Redesigning a nanobody against 6-carboxy-5,6,7,8-tetrahydropterin synthase

The target is 6-carboxy-5,6,7,8-tetrahydropterin synthase, an enzyme of queuosine biosynthesis. Its site pairs a loop rich in basic residues with a leucine-rich helical stretch.

Target sequence: MFEIRWERMFDSAHRIYEHEKKCRYLHGHSYRVKVLIRGELEEHGMLVDFGILKSTIHDLLDHKVILYEKDPLVPLLEKAGQKLVVLDRNPTAENLALFIASLIIRNFENVREVEVGVFETPTQSGFVKMTRENFVEVNYKEII

Starting nanobody: EVQLVESGGGLVQAGGSLRLSCVASGITIDGDVLAWYRQPPGNERDWVATIPGGFTFYADSVKGRFTVSRDNAKNTLYLQMNSLEPEDTATYYCWDVDEDIWGQGTLVTVSS

This is the structural model for those sequences.
């Protein structure tokens, strides 16, 4: 298997929606995402085009508000004209890593394995390793 | 008992200003997303403003004229309304979005 490594920053706001917890404020982050991709080369000798990775991951998430679909803030920010990425789960660092891994596996058939780290700070991150065998779908929608 | 109580409504001339307060009791609002809605006579409730922490968001119809703020130490949400227009006439409600608790409303009437 061949391997590529890709790293990018994006700026987003998010919050964790939980009924029984306090401090449910919207927070802004400069996220760093680190991706390791393993698989087979496609016809043109690339594992994955880096420009396509940028559009698939960075351009989807950058300058967006990322929310859980059950969060009551979703309809309010939609009415406010905000650009949203709405996930089927809370946008924790771990779930963002899962989401990005899911996007990569589902969008690139020649990818066998992916490792994703999402850093909220230099020392605080969520991490996942995903293969085609343990693939987890993360459902989402964009509100633009 | 948990409740939100709006105050500061009344009759004001067009171009005037009014400040609404929403005082919470039985809960703390610190850490909660809060919002203002309004219901014009004979119409549905319309979103006005939301304050999900350090961010503020406004309906297009009130941008630049209204300012939402909070004082967590006083357990109070505010709406500063400037350059009032007759179209701003409504009952104004505060909402703790995370707890799903509404106030009973305060009437604002803007006359020509």

All structures and binding effects here are computed, not measured. Numbering runs sequentially along each chain rather than by an antibody scheme. Each step makes its substitutions in the running best, initially the starting nanobody, and is compared with it.

Step 1. P52T and F57V alter CDR2. The binder's Pro52 makes a backbone hydrogen bond with target Leu26 and touches Leu26 and Leu73, while its Phe57 rests against target Leu26, Leu77, Ala80 and Gln82. Modeling suggests that the binder loses much of its affinity, and the pair is dropped. The variant cannot be placed reliably, but losing two rings probably strips away nonpolar contact.

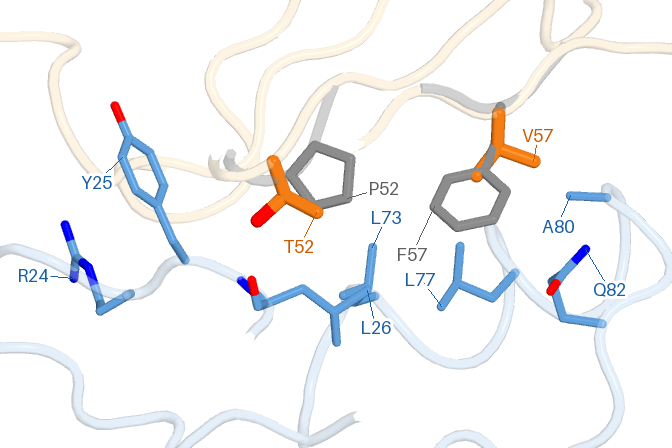
P52T and F57V laid onto the earlier pose near target Leu26, Leu73 and Leu77, with old side chains gray, new ones orange and target residues blue. Here and below, any dashes link polar atoms that lie close in one sampled model; the text goes by what most predictions agree on, which may be fewer bonds.

Step 2. G31W and P52V replace the same proline and CDR1's Gly31, whose backbone hydrogen-bonds to target Arg24 and Tyr25. The predicted result is a far looser binder, so neither stays. No dependable pose emerges; tryptophan may be too bulky where backbones approach closely.

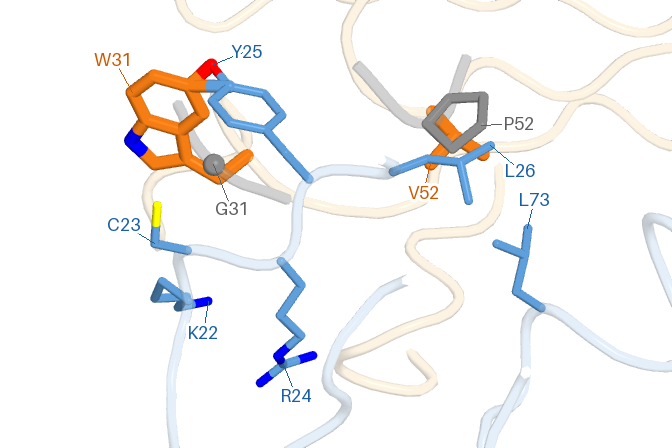
G31W and P52V near target Arg24, Tyr25, Leu26 and Leu73.

Step 3. D30E lengthens a CDR1 aspartate hydrogen-bonded to target Tyr25, and P52I again replaces the proline beside target Leu26. Afterward, the binder is expected to show a large loss in affinity, and both are discarded. Its placement is uncertain. Every variant lacking Pro52 has fared badly, hinting that the ring shapes CDR2, though each carries a second substitution.

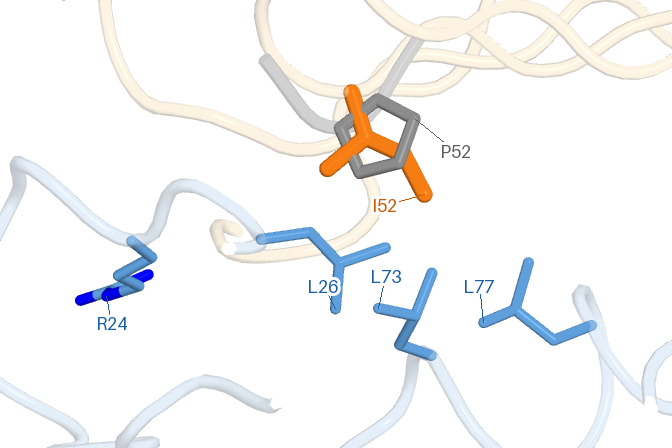
P52I near target Leu26, Leu73 and Leu77.

Step 4. T50I and G54L change two CDR2 residues: Thr50 only grazes target Leu73 and Leu76, and Gly54 has no stable partner. From what the model says, the pair likely enhances binding, and it enters the running best. Ile50 settles against Leu76, while Leu54 finds no lasting contact. The binder's Val33 now reaches Leu73 and its Asp46 forms a salt bridge with target Lys79, although Tyr37 leaves Leu76 and Phe57 leaves Leu26. Isoleucine plausibly suits the leucine surface better than polar threonine, but the two substitutions are not separated.

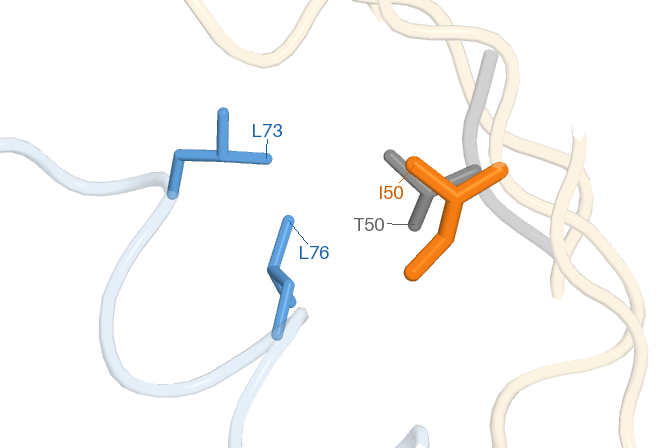
T50I beside target Leu73 and Leu76.

Step 5. D32N neutralizes CDR1's Asp32, salt-bridged to target Arg24, and V97F enlarges CDR3's Val97, which lies against target Pro72 and Leu76. Modeling suggests a steep fall in affinity, and the running best stands. Without a trustworthy pose, the lost charge and added bulk cannot be disentangled.

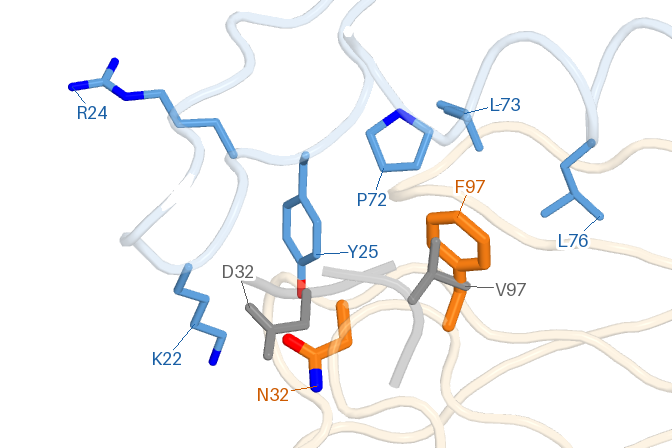
D32N and V97F near target Arg24, Pro72 and Leu76.

Step 6. D30H replaces the aspartate bonded to target Tyr25, and V97F again replaces the valine at target Pro72 and Leu76. The variant is predicted to be much looser and is set aside. It has no well-defined pose, so contacts offer no explanation.

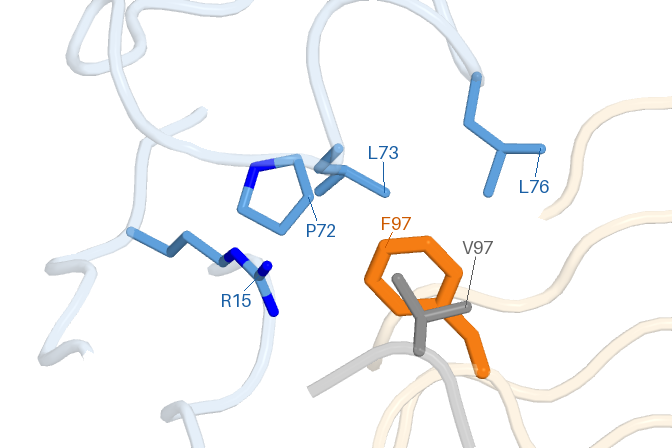
V97F near target Pro72, Leu73 and Leu76.

Step 7. D32N, F57L and V97F replace the binder's Arg24 partner, the ring touching target Leu77, Ala80 and Gln82, and the valine at Pro72 and Leu76. After these, the binder is expected to lose affinity, and none is kept. Phe97 adds contact with target Leu73, but Leu57 retains only Gln82 and Asn32 hydrogen-bonds to target Lys22 instead. Asp30 and Gly31 lose their original hydrogen bonds, though Gly31 makes a new one with Tyr25's backbone. This CDR1 rearrangement may outweigh the added packing.

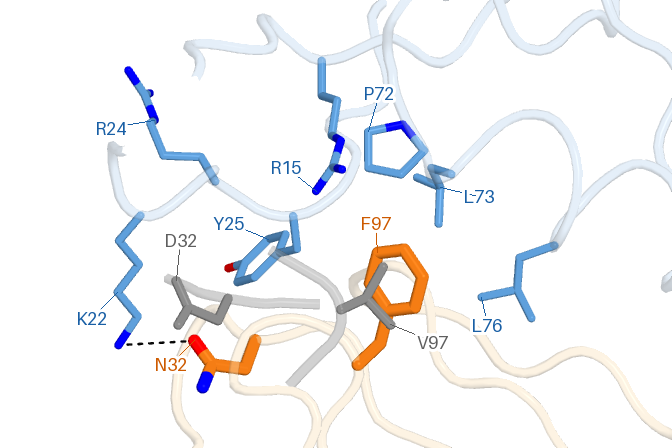
D32N and V97F near target Lys22, Arg24, Pro72 and Leu73.

Step 8. G31I adds a side chain to the glycine bonded to target Arg24 and Tyr25, and D98E lengthens CDR3's Asp98, salt-bridged to target Arg15 and Arg24. By the model's account, the pair likely diminishes binding greatly, so it is dropped. Ile31 merely brushes the loop, Glu98 keeps only the Arg15 bridge, and the binder's Phe55 leaves target Leu26 and His27. The branched side chain probably prevents the close backbone approach glycine allows.

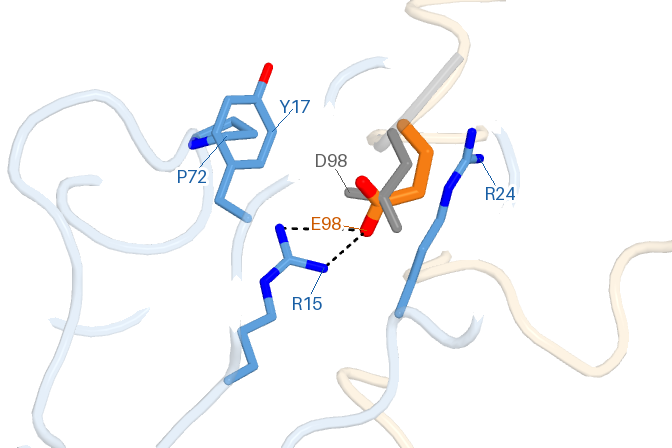
D98E near target Arg15 and Arg24.

Step 9. V97M and D98Y replace the CDR3 valine against target Pro72 and Leu76 and the aspartate bridging both arginines. Modeling suggests that affinity drops sharply, and neither is retained. The pose is unreliable, but tyrosine cannot supply the negative charge those arginines probably favor.

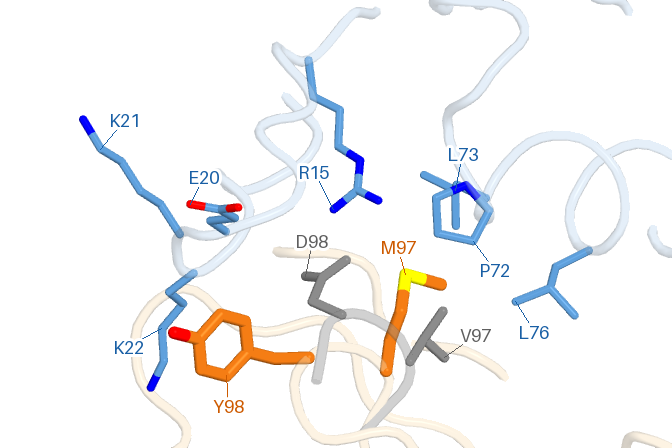
V97M and D98Y near target Arg15, Pro72 and Leu76.

Step 10. D30E lengthens the partner of target Tyr25, and F55L replaces the CDR2 ring resting on target Leu26 and His27. The prediction puts this binder on par with the running best, which stays unchanged. Glu30 only skims Lys22 and Tyr25, and Leu55 has no persistent contact. Both original interactions therefore look dispensable here, which points toward P52I as the likelier problem in step 3.

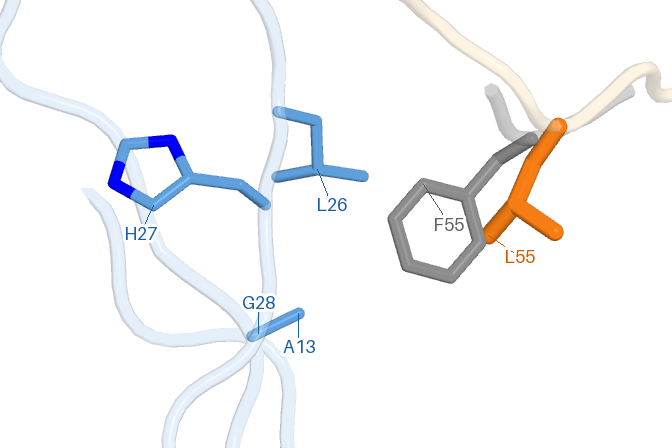
F55L near target Leu26 and His27.

Step 11. I50T restores threonine where isoleucine meets target Leu76, and E99D shortens CDR3's Glu99, salt-bridged to target Arg24. After both, the binder is expected to show lower affinity, and they are discarded. Thr50 hardly reaches the leucines, and Asp99 pairs with target Lys22 instead. The Asp46 bridge to Lys79 disappears, while Tyr37 and Phe57 regain their earlier contacts. This near mirror of step 4 supports a role for Ile50, though E99D may contribute.

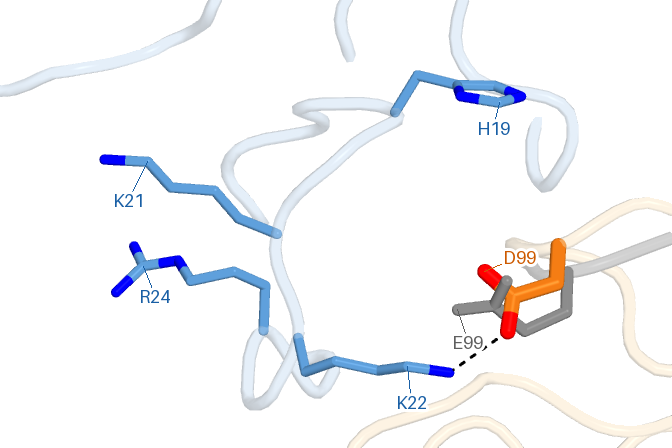
E99D near target Lys22 and Arg24.

Step 12. G31A, I50M and F57S replace the glycine bonded to the target loop, the isoleucine on Leu76, and the ring at Leu77, Ala80 and Gln82. The model indicates that they likely weaken binding severely, and none stays. No convincing pose results; small, polar serine may leave the helical surface uncovered.

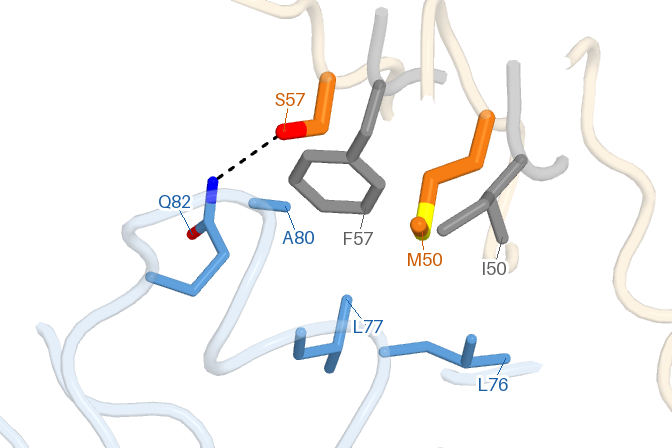
I50M and F57S near target Leu76, Leu77, Ala80 and Gln82.

Step 13. V33R, G53W and D98Q replace CDR1's Val33 against target Leu73, CDR2's Gly53 that grazes target Tyr25, and the aspartate bridging Arg15 and Arg24. Modeling suggests a large loss of affinity, so all are dropped. Placement is uncertain, but adding an arginine and removing an acid plausibly disfavors this basic loop.

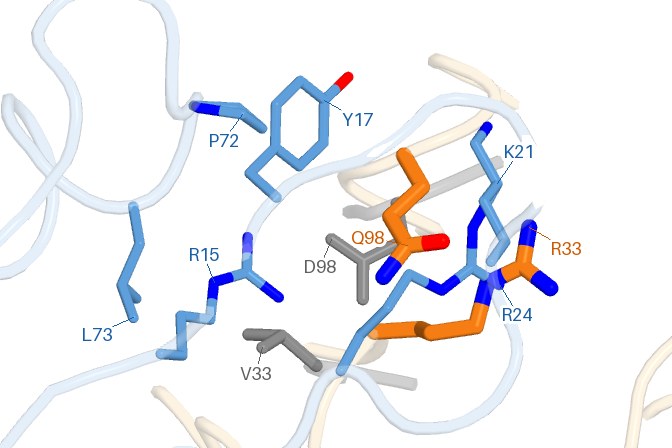
V33R and D98Q laid onto the earlier pose near target Arg15, Arg24 and Leu73.

Step 14. D32N, V33P and F57L replace the aspartate paired with target Arg24, the valine on Leu73, and the ring at Leu77, Ala80 and Gln82. The variant is predicted to be tighter and becomes the running best. Asn32 scarcely contacts the loop, but Pro33 lies against both Arg24 and Leu73, and Leu57 holds Ala80 and Gln82. The binder's Pro52 reaches Leu77 and its Leu54 reaches Tyr25. Not everything improves: among other losses, Asp98 gives up its Arg24 bridge and nears the like-charged target Asp71. Step 7 differs only in having V97F instead of V33P, so proline may help by steadying CDR1, although the absence of Phe97 could also matter.

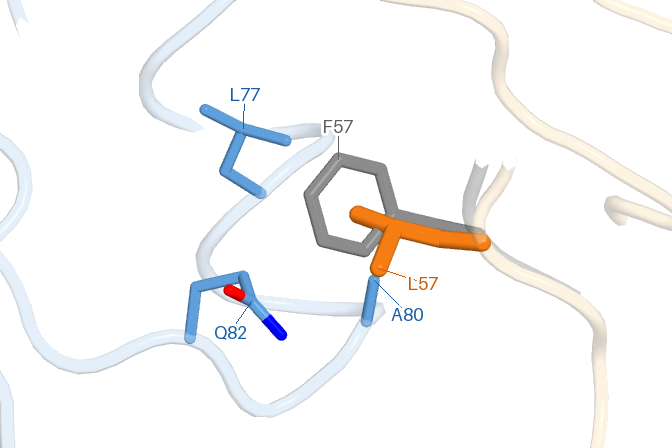
F57L near target Leu77, Ala80 and Gln82.

Step 15. G31N, I50G and G53R replace the glycine bonded to target Arg24 and Tyr25, the isoleucine on Leu76, and the glycine skimming Tyr25 and Leu26. After these, a large drop in affinity is expected, and none is kept. The complex cannot be modeled reliably; crowding at the loop and a gap over Leu76 are both plausible.

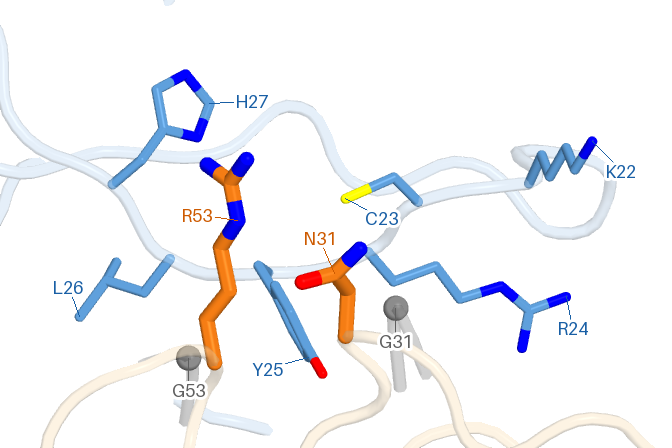
G31N and G53R laid onto the earlier pose near target Arg24, Tyr25 and Leu26.

Step 16. V97F enlarges the valine at target Pro72 and Leu76, and E99R reverses the charge of the glutamate paired with target Arg24. From what the model says, the pair likely enhances binding, and both are kept. Phe97 spans Pro72, Leu73 and Leu76, the binder's Pro33 shifts from Leu73 to Tyr25, and Asp98 regains its Arg24 bridge. Arg99 sits near Arg24, an apparently unfavorable pairing that these gains may outweigh. Since Phe97 also appears in three poorer variants, any benefit seems to depend on its surroundings.

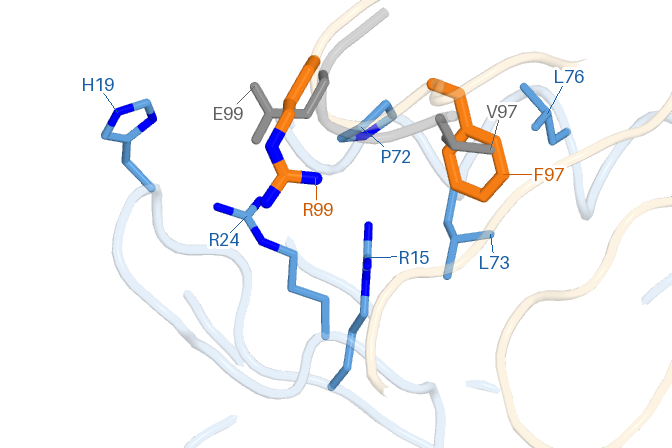
V97F and E99R near target Arg24, Pro72, Leu73 and Leu76.

The overall best carries D32N, V33P, T50I, G54L, F57L, V97F and E99R. It is predicted to bind far better than the start, with a confidently modeled interface.

Final nanobody: EVQLVESGGGLVQAGGSLRLSCVASGITIDGNPLAWYRQPPGNERDWVAIIPGLFTLYADSVKGRFTVSRDNAKNTLYLQMNSLEPEDTATYYCWDFDRDIWGQGTLVTVSS

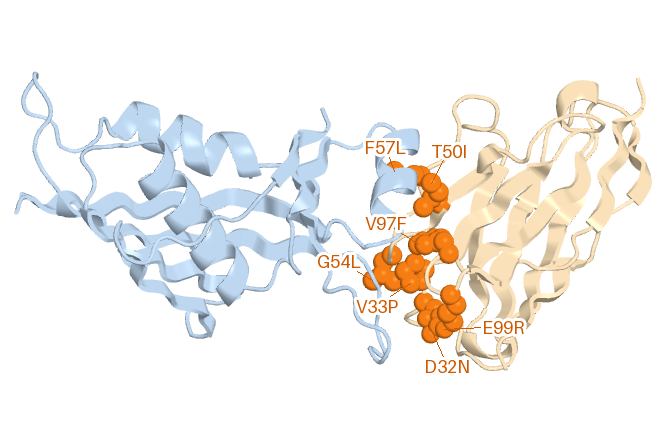
The final complex, with the target pale blue, the binder pale orange and side chains differing from the start as orange spheres.

The predictions favor a binder that grips the target's loop by its backbone and covers the helical stretch with nonpolar side chains. At the loop, the binder's Gly31 and Pro52 hydrogen-bond to target Arg24, Tyr25 and Leu26, supported by Pro33, Leu54 and framework Arg70 around Tyr25. At the helix, Ile50, Trp95 and Phe97 cover target Leu76, while Trp47 and Leu57 meet Ala80. Acids at binder positions 98 and 46 answer target Arg15, Arg24 and Lys79, whereas those at 32 and 99 can be spared in the right combination.

The predictions argue against replacing Gly31, Pro52 or Asp98, putting large residues at 53, or putting small or polar ones at 50 and 57. Because substitutions always come together, these preferences remain inferences, best tested one position at a time.